# Designing a nanobody against a DUF952 protein

The target is a DUF952 domain-containing protein from Balneolaceae.

Target sequence: MQEDLIFHAVSRRKWTRLNKNGQFTPEDFEEEGKIQCAVPDKLQEYLNTHFKDRKNLILLVIDVSRLATNIRKSKENGYIYLKDPINIDAILDKIRIDSNEKGEFDLSVKSFT

Starting nanobody (both chains are numbered sequentially, without an antibody numbering scheme): QVQLVESGGGLVQAGGSLTLSCVASGRTFILYEVGWFRQAPGKEREFVAAISAFDGTTNYADSVKGRFTISRDDAKNTVYLQMNSLKPEETAVYYCAAIKLSFGHRGPVPADYWGQGTQVTVSS

This is the structural model for those sequences.
């Protein structure tokens, strides 16, 4: 069966600090009332729009089927929005990521060569 | 943890075609760059082709450009290698390999996972 994955980036420091009581609550959640996540097709755009020049990030790999909150896909921009903190047991992996020398995230980078 | 299983190898005449498949286990296959390597008897293993995670950007060894095509189907956890106009010197064991996504570029990186290999024999 096809699996639905969505992604959320956060600094390693903020992840450590804001991962409490079985939930992760982004620092700006109280102000914004929602959590932006990217579907695979939007991941590179998401990172380059919001995290240009950033280092020491982690990328949360989130299994939609395990989320305790409902998701909403925006027809305007194609991003996923969560109305509640992310339950930790929906996070399948945490990938360390950094921007490159140009301050960008490039999914086309070839690691075998 | 990812397991890779190749299939589709066999005997083919020079100038013929063959499609290899690499099926991966797990829920996070989309996170992996997948590549094909080959090893002929008495030679070192060499890169053939790779396809990136997410956007499907491809890369080929010069010796196979224009004849081989790599593709992926993330819904089936599968990577394909279409091999056309095969030459006898392409007789080898073909291996599937995977590397988990990494953004910070550092040049060639050892694969995280390897399949068992599938034999391709091209007769003249």
């Amino acid at each position: 069966m096809q699996e639905d994955l969505i992604f959320h980036a956060v600094s390693r420091r903020k992840w450590t600090r804001l991962n409490k009581n079985g939930q992760f609550t982004p620092e700006d959640f109280e102000e914004e009332g929602k959590i932006q996540c990217a579907v695979p097709d939007k991941l590179q755009e998401y990172l380059n729009t919001h995290f240009k020049d950033r280092k020491n990030l982690i990328l949360l790999v989130i299994d939609v089927s395990r989320l305790a909150t409902n998701i909403r896909k925006s027809k305007e921009n194609g991003y996923i929005y969560l109305k509640d903190p992310i339950n930790i047991d929906a996070i399948l992996d945490k990938i360390r990521i950094d921007s490159n020398e140009k301050g960008e995230f490039d999914l086309s980078v070839k690691s075998f060569t | 943890q990812v397991q890779l299983v190749e299939s589709g190898g066999g005997l083919v005449q020079a100038g013929g075609s063959l499609t290899l498949s690499c099926v991966a286990s797990g829920r996070t296959f989309i996170l992996y760059e997948v590549g094909w390597f080959r090893q002929a008897p008495g030679k070192e293993r060499e890169f053939v082709a790779a396809i990136s995670a997410f956007d499907g950007t491809t890369n080929y060894a010069d010796s196979v450009k224009g004849r081989f095509t790599i593709s992926r189907d993330d819904a089936k956890n599968t990577v394909y290698l279409q091999m056309n106009s095969l030459k006898p010197e392409e007789t080898a064991v073909y291996y599937c390999a995977a590397i988990k996504l990494s953004f910070g570029h550092r040049g060639p990186v050892p694969a995280d996972y390897w399949g068992q290999g599938t034999q391709v024999t091209v007769s003249s």

Binding was never measured, and every structure and effect described here is a computed prediction.

## The CDR3 and CDR1 loops

The first candidate carries H105F, replacing a CDR3 histidine that has no persistent contact with the target. Introduced into the binder, H105F gives a predicted affinity that is conserved. The phenylalanine finds no lasting partner either, and binder F103 loses touch with target D106. The parent sequence, meaning the best design so far, stays as it is.

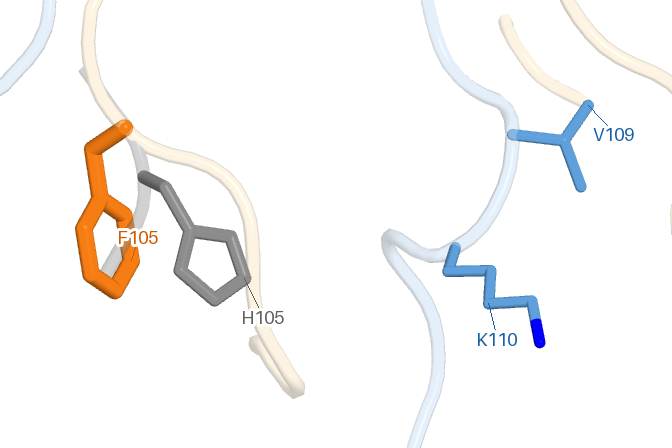
H105F near target V109 and K110, with the old side chain in gray, the new one in orange and target residues in blue. In every panel, a dashed line is a polar contact in that particular model; a bond that most other predictions lack is treated as absent in the text.

In CDR1, R27L removes an arginine that lies against target E3, forms a salt bridge with D63, hydrogen-bonds to S65 and sits near the like-charged R66. Engineered into the parent sequence, the mutation loosens predicted binding and is discarded. Leucine makes no lasting contact, probably because it is too short and nonpolar for this patch.

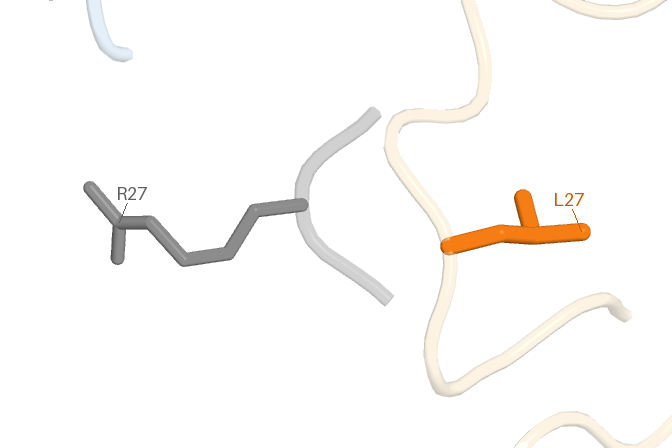
R27L, with the old binder laid onto the new pose and no target residue close enough to draw.

G104K adds a long, positive side chain in CDR3, where glycine only grazes target D98. In the model, this seems to help binding, and the candidate becomes the parent sequence. The contacts do not explain the gain: the lysine's only notable neighbor is target R96, which is also positive.

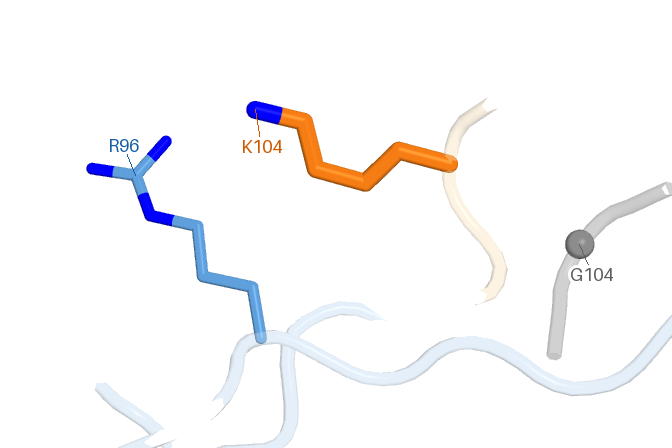
G104K beside target R96, with the old binder laid onto the new pose.

I30L reshapes a CDR1 side chain that rests on target P40. With I30L in place, the binder matches the parent sequence in predicted affinity, and the mutation is not kept. Leucine retains P40 and also reaches target L5, suggesting that either aliphatic shape fits here.

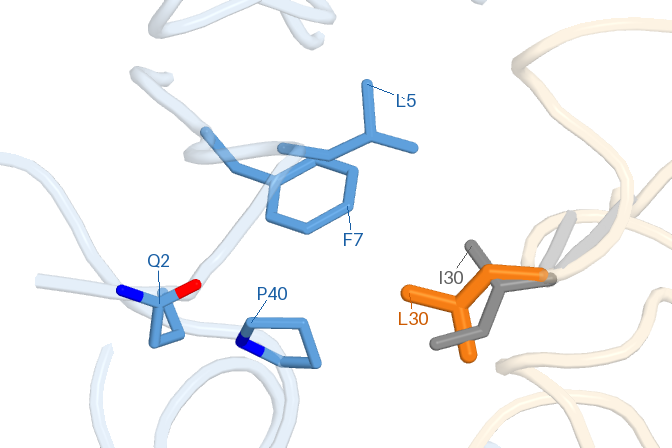
I30L among target Q2, L5, F7 and P40.

## The target's C-terminal stretch

E33F replaces a CDR1 glutamate that lies along target K110, S111 and F112 and hydrogen-bonds to both the backbone and side chain of S111. The predicted result is a loss of binding, so E33 stays. Phenylalanine touches target V109 and F112, and nearby contacts rearrange, with binder N59 leaving target K110 and binder A97 leaving F112. The added nonpolar surface apparently cannot make up for the lost hydrogen bonds.

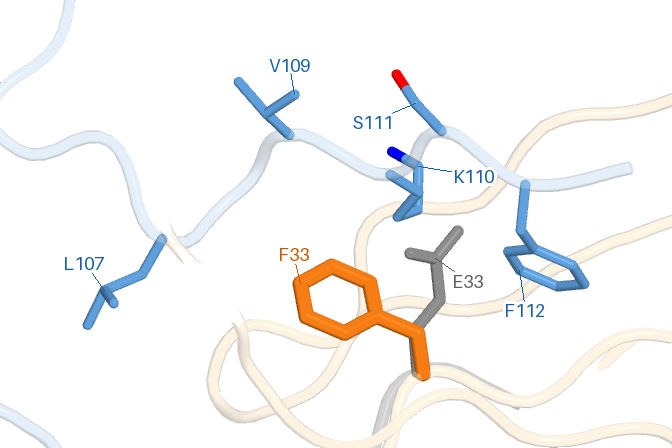
E33F beside target L107 and V109 through F112.

A53Y puts a large ring in CDR2, where alanine just brushes target L107. The mutation gives a predicted affinity that is severely compromised, and it is rejected. Tyrosine settles on no target residue, and binder D55 loses contact with target S108. The ring may disturb how the loop sits, although the contacts say little about why the penalty is so large.

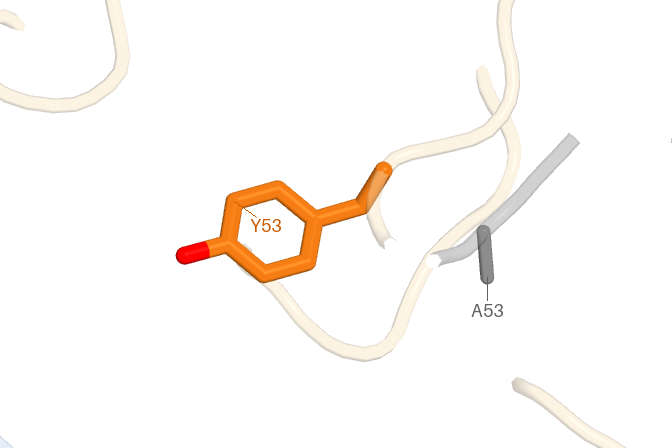
A53Y, with no target residue close enough to draw.

## CDR3 and CDR2 around target L107

F103Y adds a hydroxyl to the CDR3 ring that contacts target I97, F105, D106 and L107. Engineered into the parent sequence, it preserves predicted binding and is not adopted. Tyrosine lies instead against target R96, I97 and D98, with a backbone-to-backbone hydrogen bond to R96. These new contacts plausibly offset those given up.

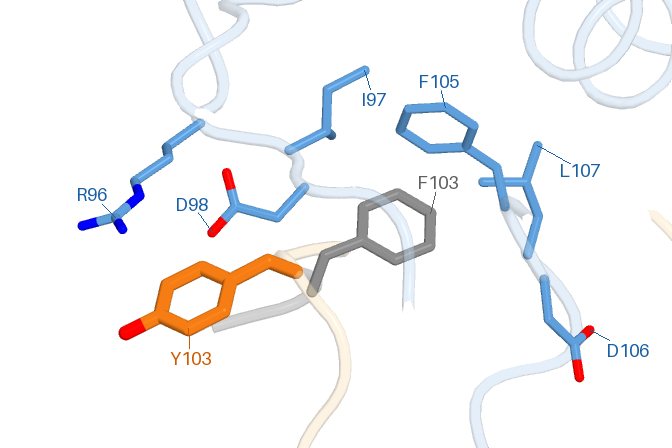
F103Y with target R96 through D98 and F105 through L107.

Next door, S102G strips the side chain from a serine with no regular target partner. This seems not to matter for modelled binding, and the serine remains. Glycine makes no lasting contact either, so the side chain probably contributes little.

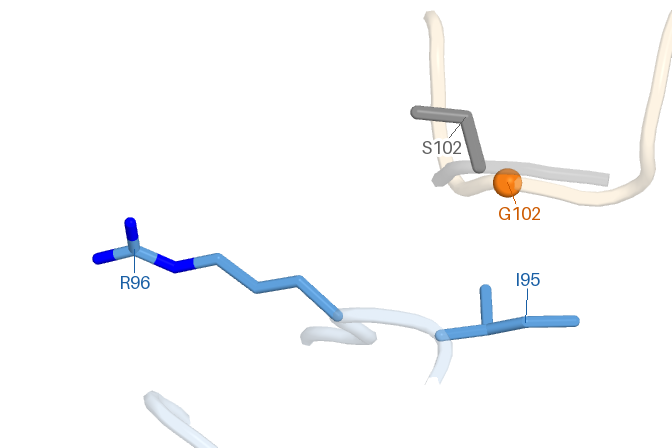
S102G near target I95 and R96.

F54L shrinks a CDR2 residue that touches target F7, P40, L43 and L107. With F54L in place, the binder is predicted to outperform the parent sequence, and the mutation is carried forward. Leucine keeps only L107, and binder L31 and L101 lose target I95 and L107, respectively. However, binder D55 now meets L107, while binder F103 gains target L43 and a backbone-to-backbone hydrogen bond with D106. The smaller residue may leave room for F103 to seat more fully.

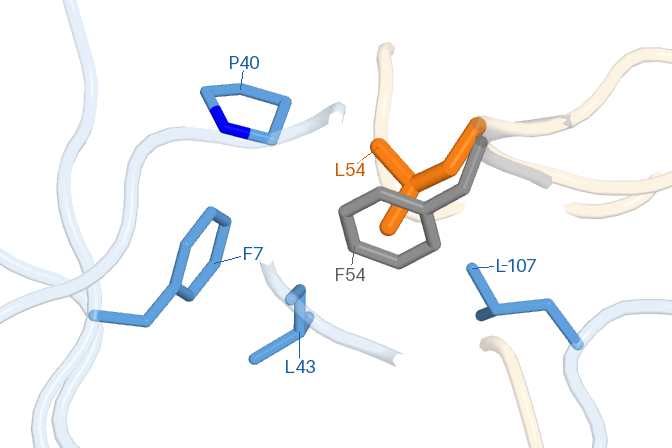
F54L with target F7, P40, L43 and L107.

D55Q lengthens and neutralizes the adjacent CDR2 aspartate, which rests against target L107. The computed verdict is a loss, and D55 is retained. Glutamine touches the same leucine, so the contacts offer no explanation.

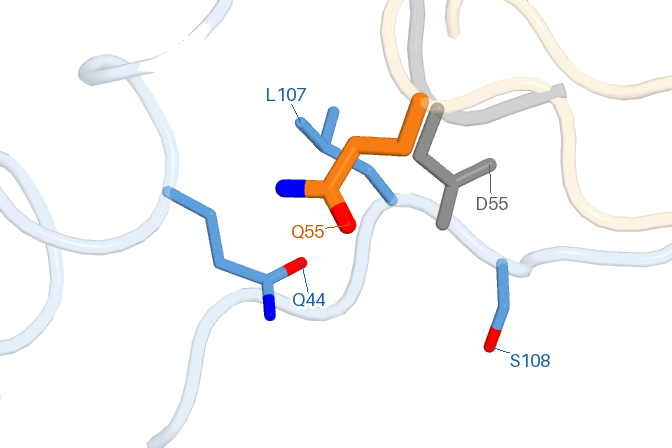
D55Q near target Q44, L107 and S108.

F103V substitutes a small, branched side chain for the binder ring that now nestles among target L43, L47, I97, F105 and L107, its backbone bonded to D106. Predicted affinity is compromised, and the candidate is dropped. Valine reaches only target I97 and D98, the hydrogen bond disappears, and binder D55 and K104 lose touch with target L107 and N100, respectively. Valine is probably too small to span this hydrophobic patch.

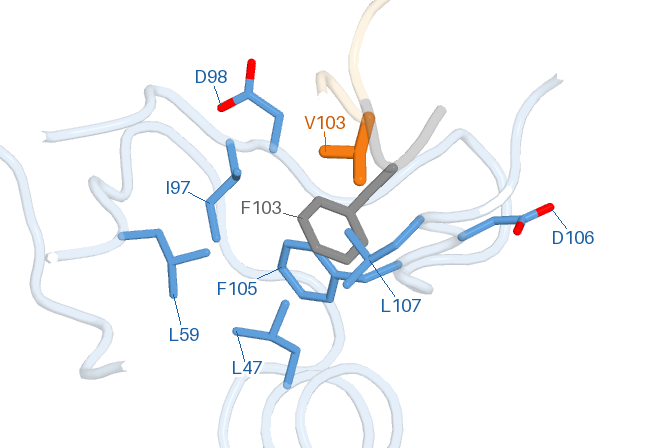
F103V with target L47, L59, I97, D98 and F105 through L107.

## CDR3 along the target surface

V109P alters a binder residue whose backbone hydrogen-bonds to the backbone of target S111. The mutation loosens binding in the prediction and is not kept. Proline still touches S111, but the bond is gone, as are the contacts of binder D55 and T57 with target L107 and S108. Proline lacks an amide hydrogen and restricts the backbone, and either property could break the pairing.

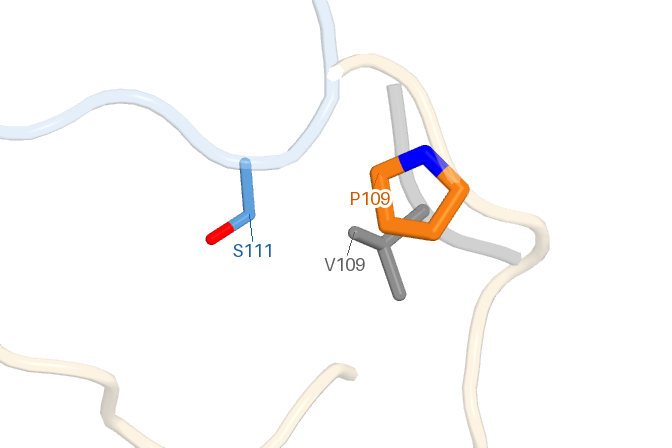
Binder V109P beside target S111.

I99P replaces a CDR3 isoleucine that lies against target S111 and F112. It seems to hurt predicted binding badly and is rejected. The model cannot place this candidate reliably, so its contacts are unknown. Proline may distort the base of the loop as well as removing isoleucine's packing.

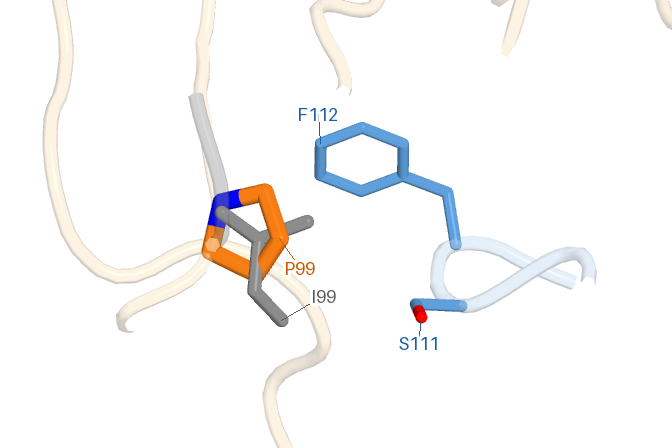
I99P near target S111 and F112, with the variant laid onto the earlier design's pose.

F103L tests a larger aliphatic residue than valine in place of the ring that contacts target L43, L47, I97, F105 and L107. This candidate underperforms the parent sequence in the model, so F103 stays. Leucine holds only I97 and L107, and the backbone bond to target D106 is lost. Since tyrosine is tolerated, albeit in an earlier parent, aromatic size or shape appears to matter more than hydrophobicity alone.

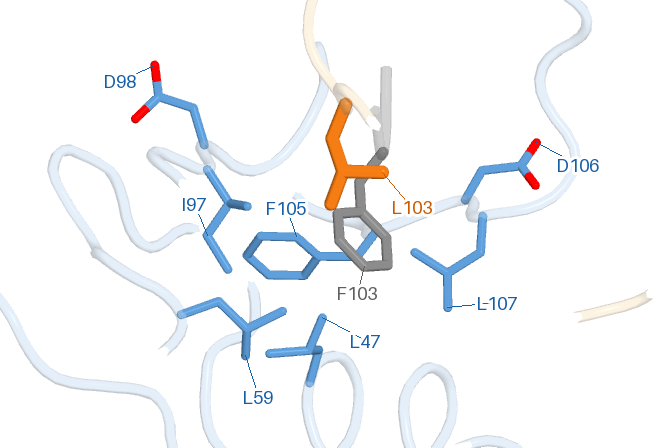
F103L with target L47, L59, I97, D98 and F105 through L107.

## Across the three loops

L31I moves the branch point of a CDR1 side chain that contacts target F7 and V61. The prediction is a gain in binding, and this candidate becomes the parent sequence. Isoleucine keeps both partners and adds target I95, which binder L101 now also touches in place of binder K100. Binder R27 regains its hydrogen bond to target S65. A closer fit to the nonpolar face of the target's strands is the likely reason.

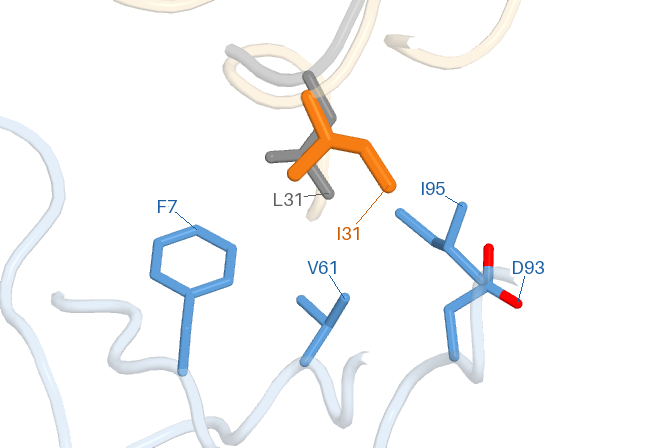
L31I with target F7, V61, D93 and I95.

A50S adds a hydroxyl to a CDR2 alanine that touches target F112. Introduced into the binder, it leaves computed affinity about the same and is not adopted. Serine keeps the contact, suggesting that either small residue fits beside the ring.

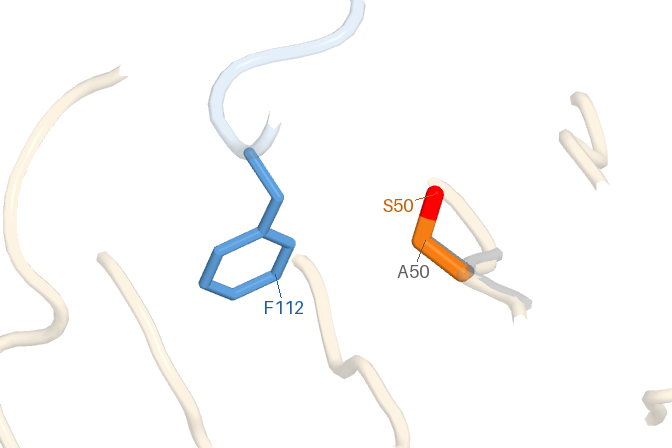
A50S beside target F112.

V109S places a small, polar side chain on the binder residue whose backbone pairs with target S111. The mutation preserves predicted binding, and the parent sequence is unchanged. Serine maintains the hydrogen bond that proline loses, so this position appears to work mainly through its backbone.

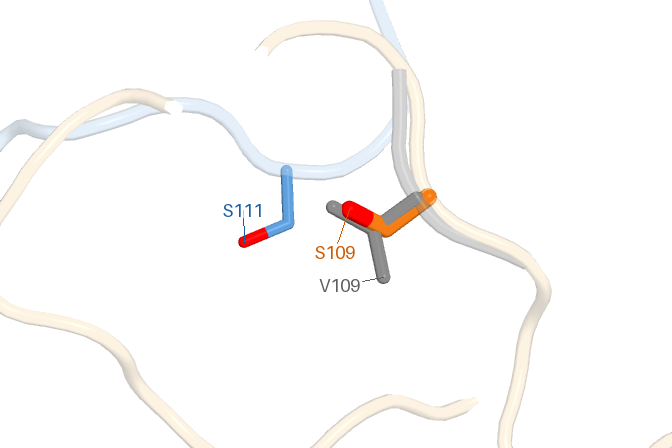
Binder V109S beside target S111.

R27L is now made in the current parent, where the arginine forms salt bridges with both E3 and D63 of the target and hydrogen-bonds to S65. It seems to hurt modelled binding severely, and R27 stays. Leucine again finds no partner, and binder T28, I30 and E33 lose target L92, P40 and K110, respectively. New nonpolar contacts elsewhere do not compensate. The arginine probably anchors CDR1, and the added salt bridge may explain why its removal costs more here.

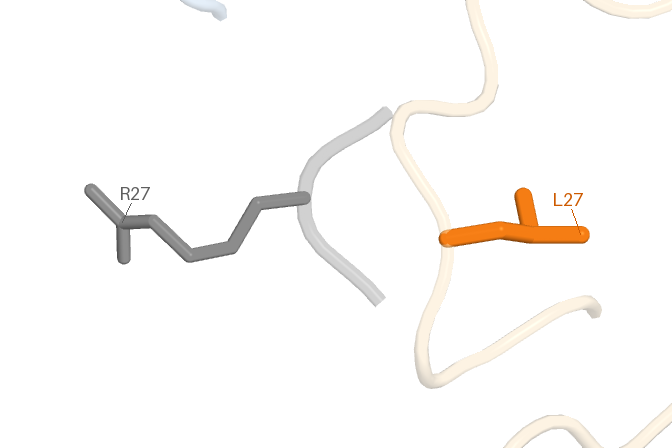
R27L in the later parent, with the old binder laid onto the new pose and no target residue close enough to draw.

H105K replaces the CDR3 histidine, which in this parent hydrogen-bonds to the backbone of target K110. With H105K in place, the binder is expected to match the parent sequence, and the mutation is not kept. Lysine bonds to the backbones of target K110 and T113, while binder R27 loses its salt bridge to target E3 and binder E33 slips from K110. Together with the phenylalanine result, this suggests a permissive position.

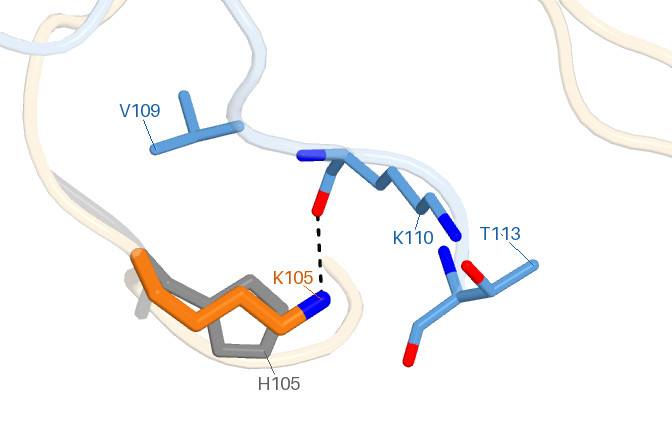
H105K near target V109, K110 and T113.

## What the target wants from a binder

The best design carries L31I+F54L+G104K. It is predicted to bind far better than the starting nanobody, and its interface is modelled with confidence.

Final sequence: QVQLVESGGGLVQAGGSLTLSCVASGRTFIIYEVGWFRQAPGKEREFVAAISALDGTTNYADSVKGRFTISRDDAKNTVYLQMNSLKPEETAVYYCAAIKLSFKHRGPVPADYWGQGTQVTVSS

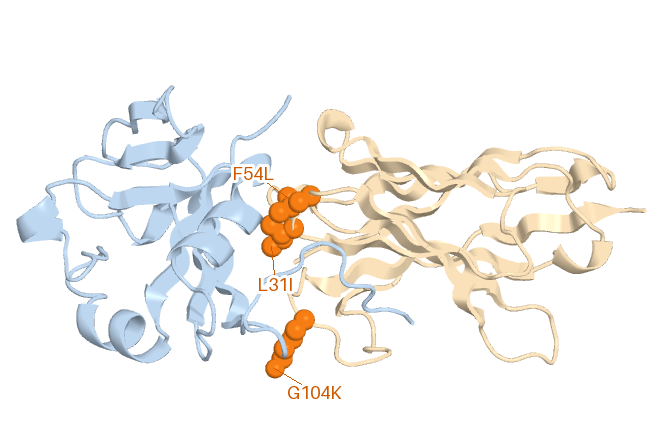
The final complex, with the target in pale blue, the binder in pale orange and the side chains that differ from the start as orange spheres.

The predictions favor polar anchors in CDR1: arginine at binder position 27 for target E3, D63 and S65, and glutamate at 33 for target S111. Between them, isoleucine at 31 suits target F7, V61 and I95 better than leucine does.

The patch formed by target L43, L47, L59, I97, F105 and L107 favors an aromatic residue at binder position 103. Nearby, the predictions prefer leucine to phenylalanine at 54, aspartate to glutamine at 55, and lysine to glycine at 104. That lysine forms a salt bridge with target D98 in the final model, although the bridge is absent when the mutation first helps.

Target F112 is surrounded by binder E33, A50, A97, I99, A111 and the framework residues F37 and F47, while binder position 109 needs a backbone able to pair with target S111. Binder positions 30, 50, 102 and 105 tolerate the substitutions tried. The changes to avoid, according to the predictions, are nonpolar replacements at 27 or 33, a bulky ring at 53, smaller aliphatic residues at 103, and proline at 99 or 109.